The target is a DUF721 domain-containing protein from Flavobacteriales.

Target sequence: MRSQEKSIGEILKLMTREYGMELKLLQAQAIDAWYSEVPPVFKEHISEVFMLERKLIVRLDDDVLRHELHYHRSTLVERINGHLDRPLVQEIILK

Starting nanobody sequence: DVQLVESGGGLVQPGGSLRLSCAASESIFSSSLMAWYRQGPGEQRELVAVISSGGSTAYADSVKGRFTISRDNAKNMVYLLMSNLRPEDTAVYYCNRLRGEPWGQGTQVTVSS

Structure prediction before any mutation:
């Protein structure tokens, strides 16, 4: 039936839009949580932080700090996800 | 406790601005995600903007660059600053937590010359 198909199509369209907005927001929450978990001393050495799908990309300008954070990535992933409405971050990539 | 009260709507000319306000109960506001939705005449309710407790935001493409969502955690308030308004922004605007129920009465925004 044409009207039933349009109704189902309208519902799916709204759900797709809301899921897309929710993903964008969970990604923003992850960036927010990153800054709340990282000590202030790292802040001046971070040049870029963004989400690519479920990966949190962090660019640092200090090799020693990057190396130190590398060993804490699993713990940071868990703590960041704890701030979110749902877990999103699968890994942190340090560049 | 009043759960959700939207205000600040009105009649405005194209290109104009309005600031919507939402007072929410502490139990609703303590949710990390607060949002503005809108529903135009004969249309489905759609998500327009969302903000986390930490201030992170996301916007629908149709309003990006024109609307700004903000929140005041101390006052349990959410705001939507709408600028460069267009006739297609005419709708009843609702605030809620993301995927929240029930809905408030909303606030009417009418953009017309």
């Amino acid at each position: 039936m044409r009207s039933q198909e349009k109704s189902i199509g309208e519902i799916l369209k709204l759900m797709t839009r809301e899921y897309g907005m929710e993903l964008k927001l969970l990604q923003a929450q992850a960036i927010d949580a990153w800054y709340s978990e990282v000590p202030p001393v790292f802040k001046e050495h971070i040049s870029e932080v963004f989400m690519l799908e479920r990966k949190l990309i962090v660019r640092l300008d200090d090799d020693v700090l990057r190396h130190e954070l590398h060993y804490h990535r699993s713990t940071l992933v868990e703590r960041i996800n704890g701030h979110l409405d749902r877990p999103l971050v699968q890994e942190i990539i340090l560049k | 406790d009043v759960q959700l009260v939207e205000s600040g709507g009105g009649l405005v000319q194209p290109g104009g601005s309005l600031r919507l306000s939402c007072a929410a109960s502490e139990s609703i506001f303590s949710s990390s995600l607060m949002a503005w939705y809108r529903q135009g005449p004969g249309e489905q309710r759609e998500l327009v903007a969302v903000i986390s407790s930490g201030g992170s935001t996301a916007y629908a493409d149709s309003v990006k660059g024109r609307f700004t969502i903000s929140r005041d955690n101390a006052k349990n308030m959410v705001y939507l600053l709408m600028s460069n308004l267009r006739p297609e922004d005419t709708a009843v605007y609702y605030c809620n937590r993301l995927r929240g129920e029930p809905w408030g009465q909303g606030t009417q925004v009418t953009v017309s010359s």

Every structure and every change in binding here comes from prediction, not from measurement.

We begin with S31N and L33I in the binder's CDR1, and predicted affinity increases. Position 31 has no lasting contact before or after, and I33 rests against target L25 just as the leucine did. Elsewhere, binder S56 gains a hydrogen bond to target D32, so the benefit may come from a small shift in fit. With both edits, this becomes the template, the best design so far and the one we edit next.

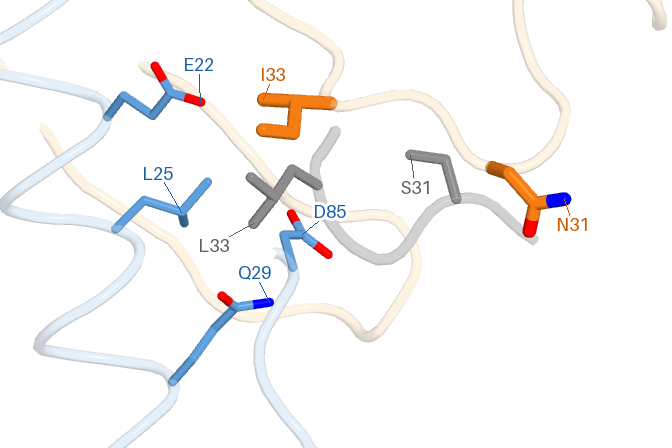
L33I and S31N are shown near target E22, L25, Q29 and D85, with old side chains gray, new ones orange and target residues blue. Here and below, any dashes link polar atoms that lie close in one sampled model; some don't hold up in repeat predictions, and the text doesn't count them.

Next come S52T and S56A in CDR2. Computed binding goes down sharply. In the template, S52 lies against target L25, while S56 touches target Q29 and hydrogen-bonds to D32. Alanine cannot make that bond, and threonine adds a branch that may crowd the site, but the design has no reliable bound structure to check.

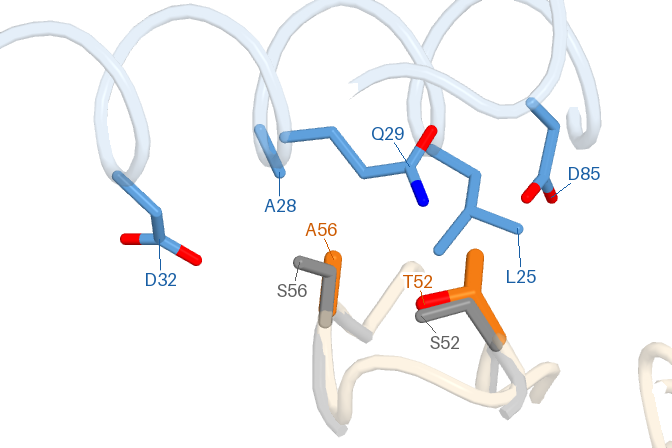
S56A and S52T are overlaid on the template's pose, near target L25, Q29 and D32.

Pairing I33V with S56A is predicted to be very harmful. Valine shortens the side chain that meets target L25, and alanine again removes the hydroxyl that bonds to target D32. Either could matter, and the binder's placement is too uncertain to tell.

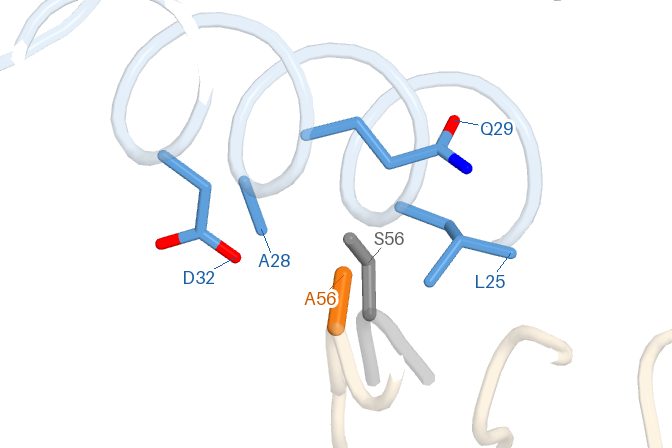
S56A is shown with target L25, A28, Q29 and D32.

With I33A and S56G, the design comes out far behind in the prediction, again without a dependable binding arrangement. These edits cut deeper at the same two positions, plausibly costing both hydrophobic contact with target L25 and the bond to target D32.

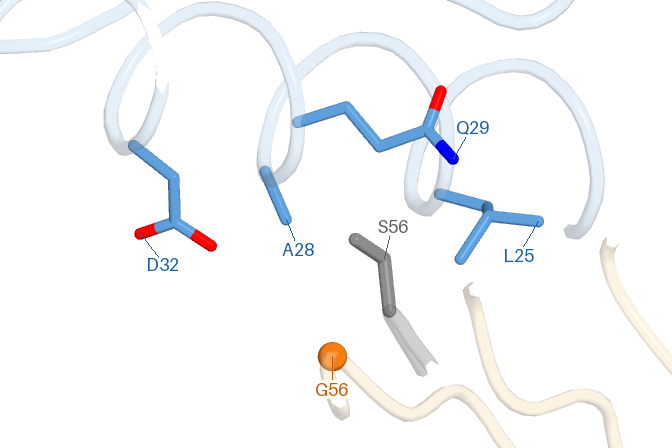
S56G is shown beside target L25, A28, Q29 and D32.

Now we combine I33V, S52L and T57S, and predicted affinity decreases steeply. The template's I33 and S52 both sit against target L25, whereas its T57 only grazes target L25 and A28. Leucine may be too bulky for the serine's place, though with three edits and no trustworthy complex, that is a guess.

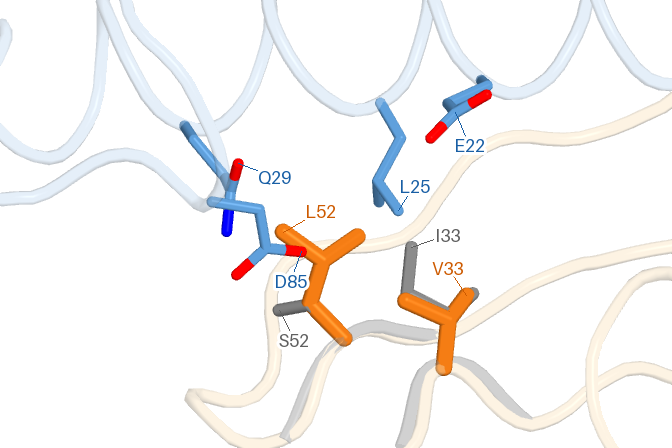
S52L and I33V are overlaid on the template's pose, near target E22, L25, Q29 and D85.

The CDR2 edits S56R, T57L and A58V are together predicted to be helpful. Arginine replaces the serine's hydrogen bond with a salt bridge to target D32 and leans on target A28. V58 meets target M21, K24 and L25, as alanine did, but offers more nonpolar surface, while L57 has no steady partner. Binder S53 also gains backbone and side-chain hydrogen bonds to target D85. In the framework, L47 reaches target R17, while Q44 loses its hydrogen bond to target E10 and D61 its salt bridge to target K24. The gains apparently outweigh the losses, and all three edits enter the template.

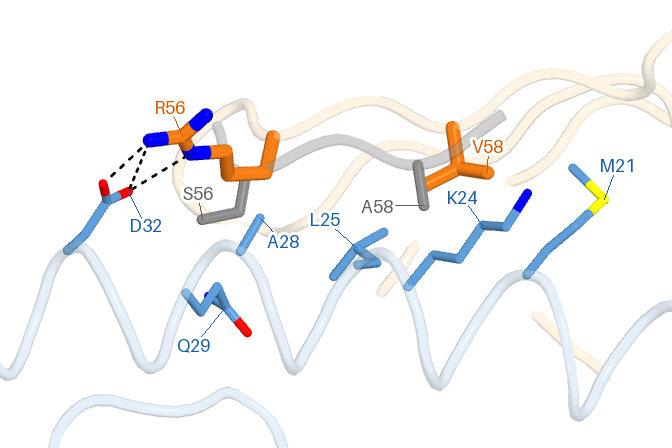
A58V and S56R are shown along target M21, K24, L25, A28 and D32.

With I33P and V58N, computed binding goes far down, and no convincing complex emerges. The template's I33 contacts target L25 and D85, and its V58 covers target M21, K24 and L25. Proline constrains the backbone and asparagine brings a polar amide to a largely greasy patch, so either could spoil the fit.

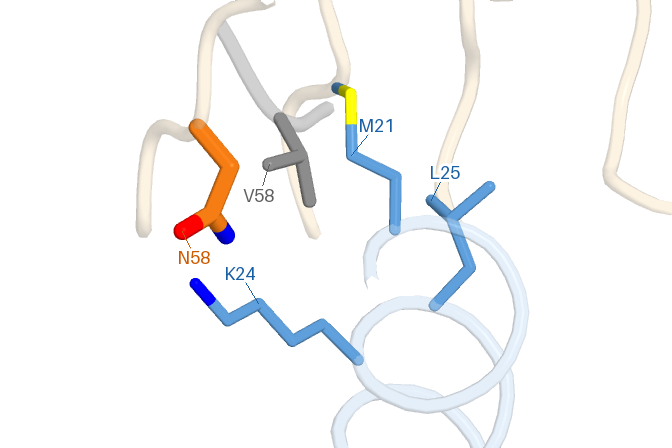
V58N is shown with target M21, K24 and L25.

The next design carries V58F and Y59H, and it comes out far behind in the prediction. Phenylalanine touches the same three target residues as valine, and position 59 still only brushes target M21. Binder R99, in CDR3, loses a salt bridge to target E18. The ring at 58 may be too large, but the contacts do not clearly explain such a drop.

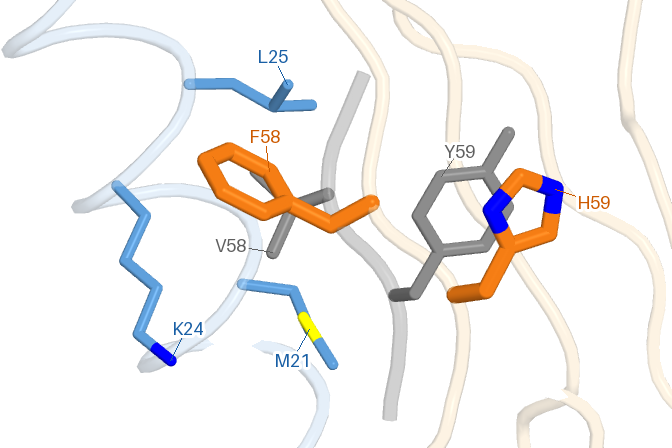
V58F and Y59H are shown near target M21, K24 and L25.

When we make S32G and R56N, predicted affinity increases. Position 32 has no persistent contact either way. Asparagine exchanges the salt bridge with target D32 for a hydrogen bond and lies against target Q29 as well as A28, suggesting that a compact polar group can serve here without a charge. Binder Q44 regains its bond to target E10, while binder R99 loses its salt bridge to target E18. The template takes both edits.

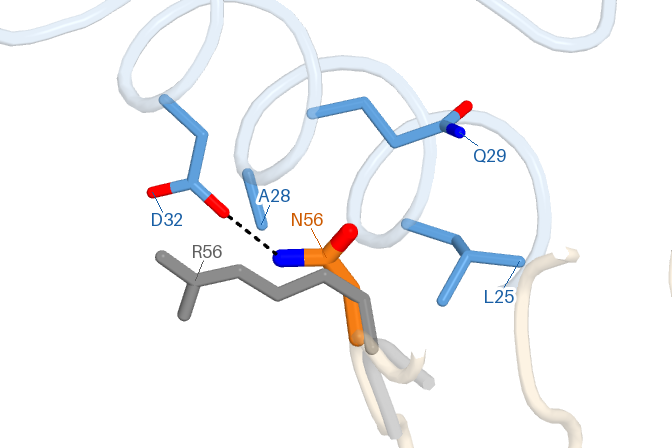
R56N is shown with target A28, Q29 and D32.

S52A with N56I is predicted to be strongly harmful. Alanine keeps the contact with target L25 but lets go of Q29. Isoleucine touches target A28, Q29 and D32, yet cannot hydrogen-bond to the aspartate as asparagine did. Binder S53 also loses both bonds to target D85. Nonpolar contact seems a poor substitute for these polar links.

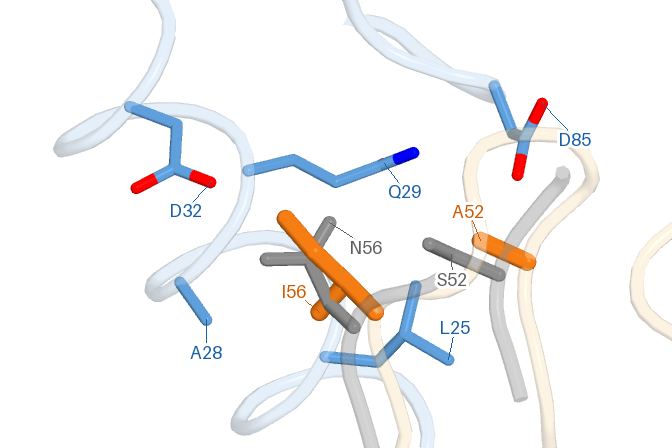
N56I and S52A are shown among target L25, A28, Q29, D32 and D85.

At the same positions, S52P and N56S send computed binding down a long way, leaving the binder without a well-defined placement. Proline may distort CDR2 where S52 met target L25 and Q29, and serine has less reach than asparagine toward target D32.

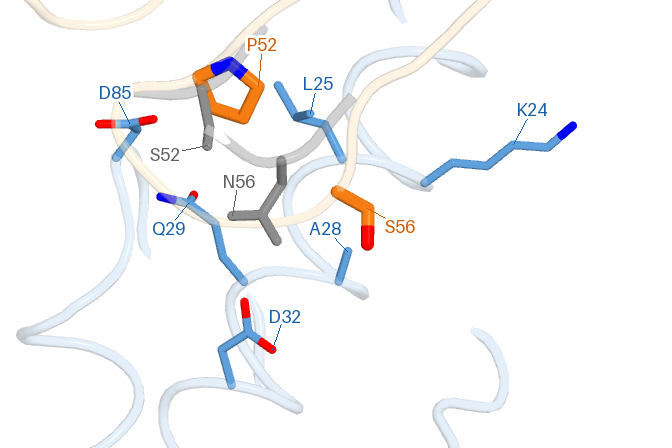
N56S and S52P are overlaid on the template's pose, near target L25, A28, Q29 and D32.

A design with G54T and L57M comes out ahead in the prediction. Glycine only skimmed target Q29, whereas threonine, which carries a hydroxyl, hydrogen-bonds to it. Methionine, like leucine, hardly reaches target L25, and binder Q44 loses its bond to target E10. The new bond at 54 is the likelier source of the gain, though the edits are not tested apart. Both join the template.

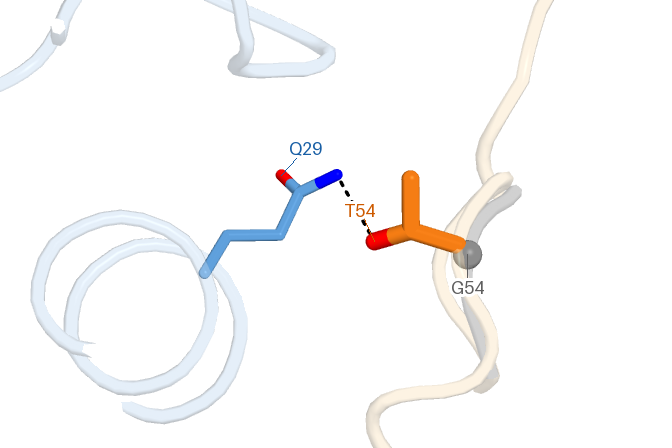
G54T is shown beside target Q29.

We then try N56S and V58N, and predicted affinity decreases greatly. Serine bonds to the backbone of target L25, giving up target A28, Q29 and D32. N58 touches target M21 and bonds to its backbone, but abandons target K24 and L25. These new bonds, and an added contact between binder I33 and target E22, apparently cannot replace what is lost.

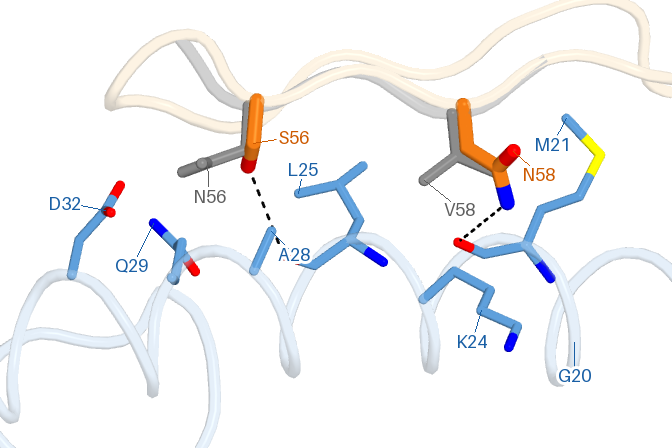
N56S and V58N are shown along target M21, K24, L25, A28, Q29 and D32.

I51V, S53D and M57L are together predicted to be very harmful. Positions 51 and 57 had only glancing contact with target L25, but S53 held target D85 through two hydrogen bonds. Aspartate loses both and merely brushes target Q29, plausibly because the two carboxylates repel. Binder Y37, Q44 and V50 also lose contact with target L14, E10 and M21, respectively.

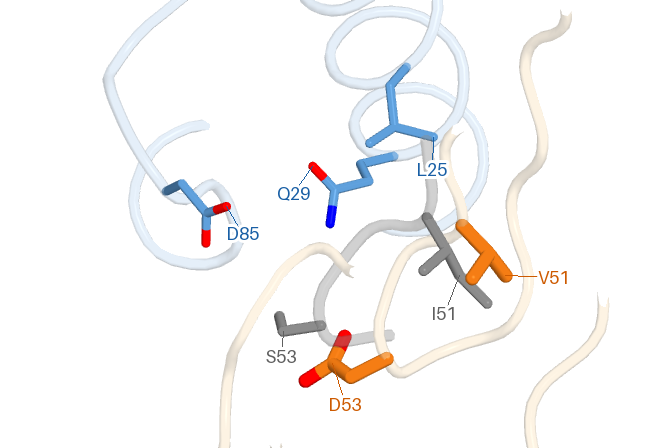
S53D and I51V are shown with target L25, Q29 and D85.

For I33K with S53V, computed binding goes down sharply. Lysine stays against target L25 and turns the contact with target D85 into a salt bridge, but valine loses both of serine's bonds to that residue. The framework contacts shift too, with binder Y37 losing target L14 and its hydrogen bond to target E18. The added charge pair does not seem to compensate.

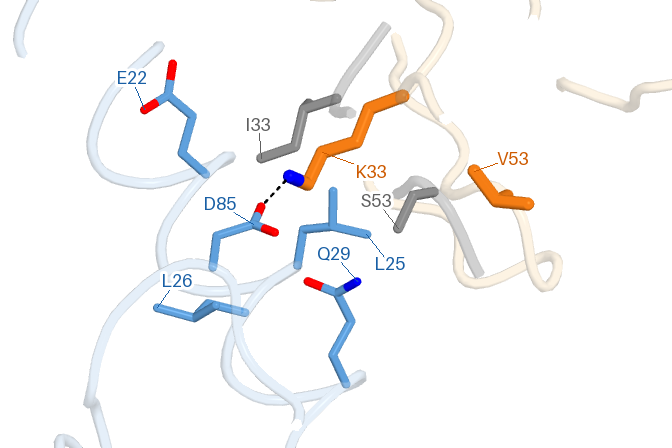
I33K and S53V are shown near target L25, Q29 and D85.

With I33T, S53R and V58L, the design comes out behind in the prediction. T33 hydrogen-bonds to target D85 but no longer rests on target L25. R53 keeps the backbone bond to D85, forms a salt bridge with it, and bonds to the backbone of target H83 and L84. L58 retains valine's partners, while binder R99 gains target Y19 and binder Y37 loses target L14. The lost hydrophobic contacts may outweigh the new polar bonds, which carry a cost in displaced water.

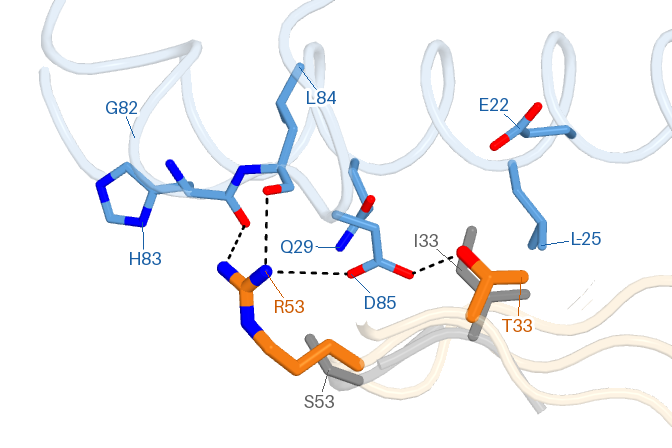
S53R and I33T are shown with target L25, H83, L84 and D85.

The best design overall is therefore the template carrying S31N, S32G, L33I, G54T, S56N, T57M and A58V relative to the start, and its predicted affinity is far higher.

Final sequence: DVQLVESGGGLVQPGGSLRLSCAASESIFSNGIMAWYRQGPGEQRELVAVISSTGNMVYADSVKGRFTISRDNAKNMVYLLMSNLRPEDTAVYYCNRLRGEPWGQGTQVTVSS

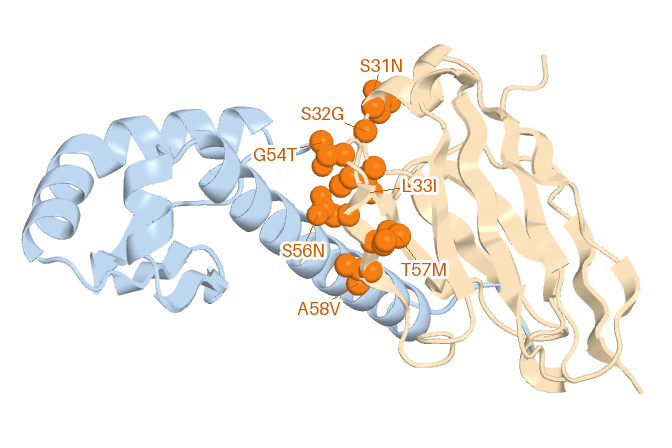
The final complex shows the target in pale blue and the binder in pale orange, with side chains that differ from the start as orange spheres.

So what does this target want? The predictions favor medium-sized hydrophobic side chains around target M21 and L25, supplied by binder I33, V50 and V58, with a small serine at 52. Beside these, they favor compact hydrogen-bonding groups in CDR2: S53 for target D85, T54 for target Q29 and N56 for target D32. Unedited binder residues complete the modelled interface, with framework Y37 and L47 around target E18, and CDR3 L98 and R99 against target E18 and E22, where the arginine supplies a matching positive charge. Binder positions 31, 32 and 57 make little direct contact.

Because edits come in groups, the warnings are inferences. The predictions disfavor small or polar residues at 33, proline at 33 or 52, an acid or a nonpolar group at 53, losing the bond from 56 to target D32, and asparagine or a bulky ring at 58. They favor adding polar bonds where the hydrophobic contact around target L25 stays intact.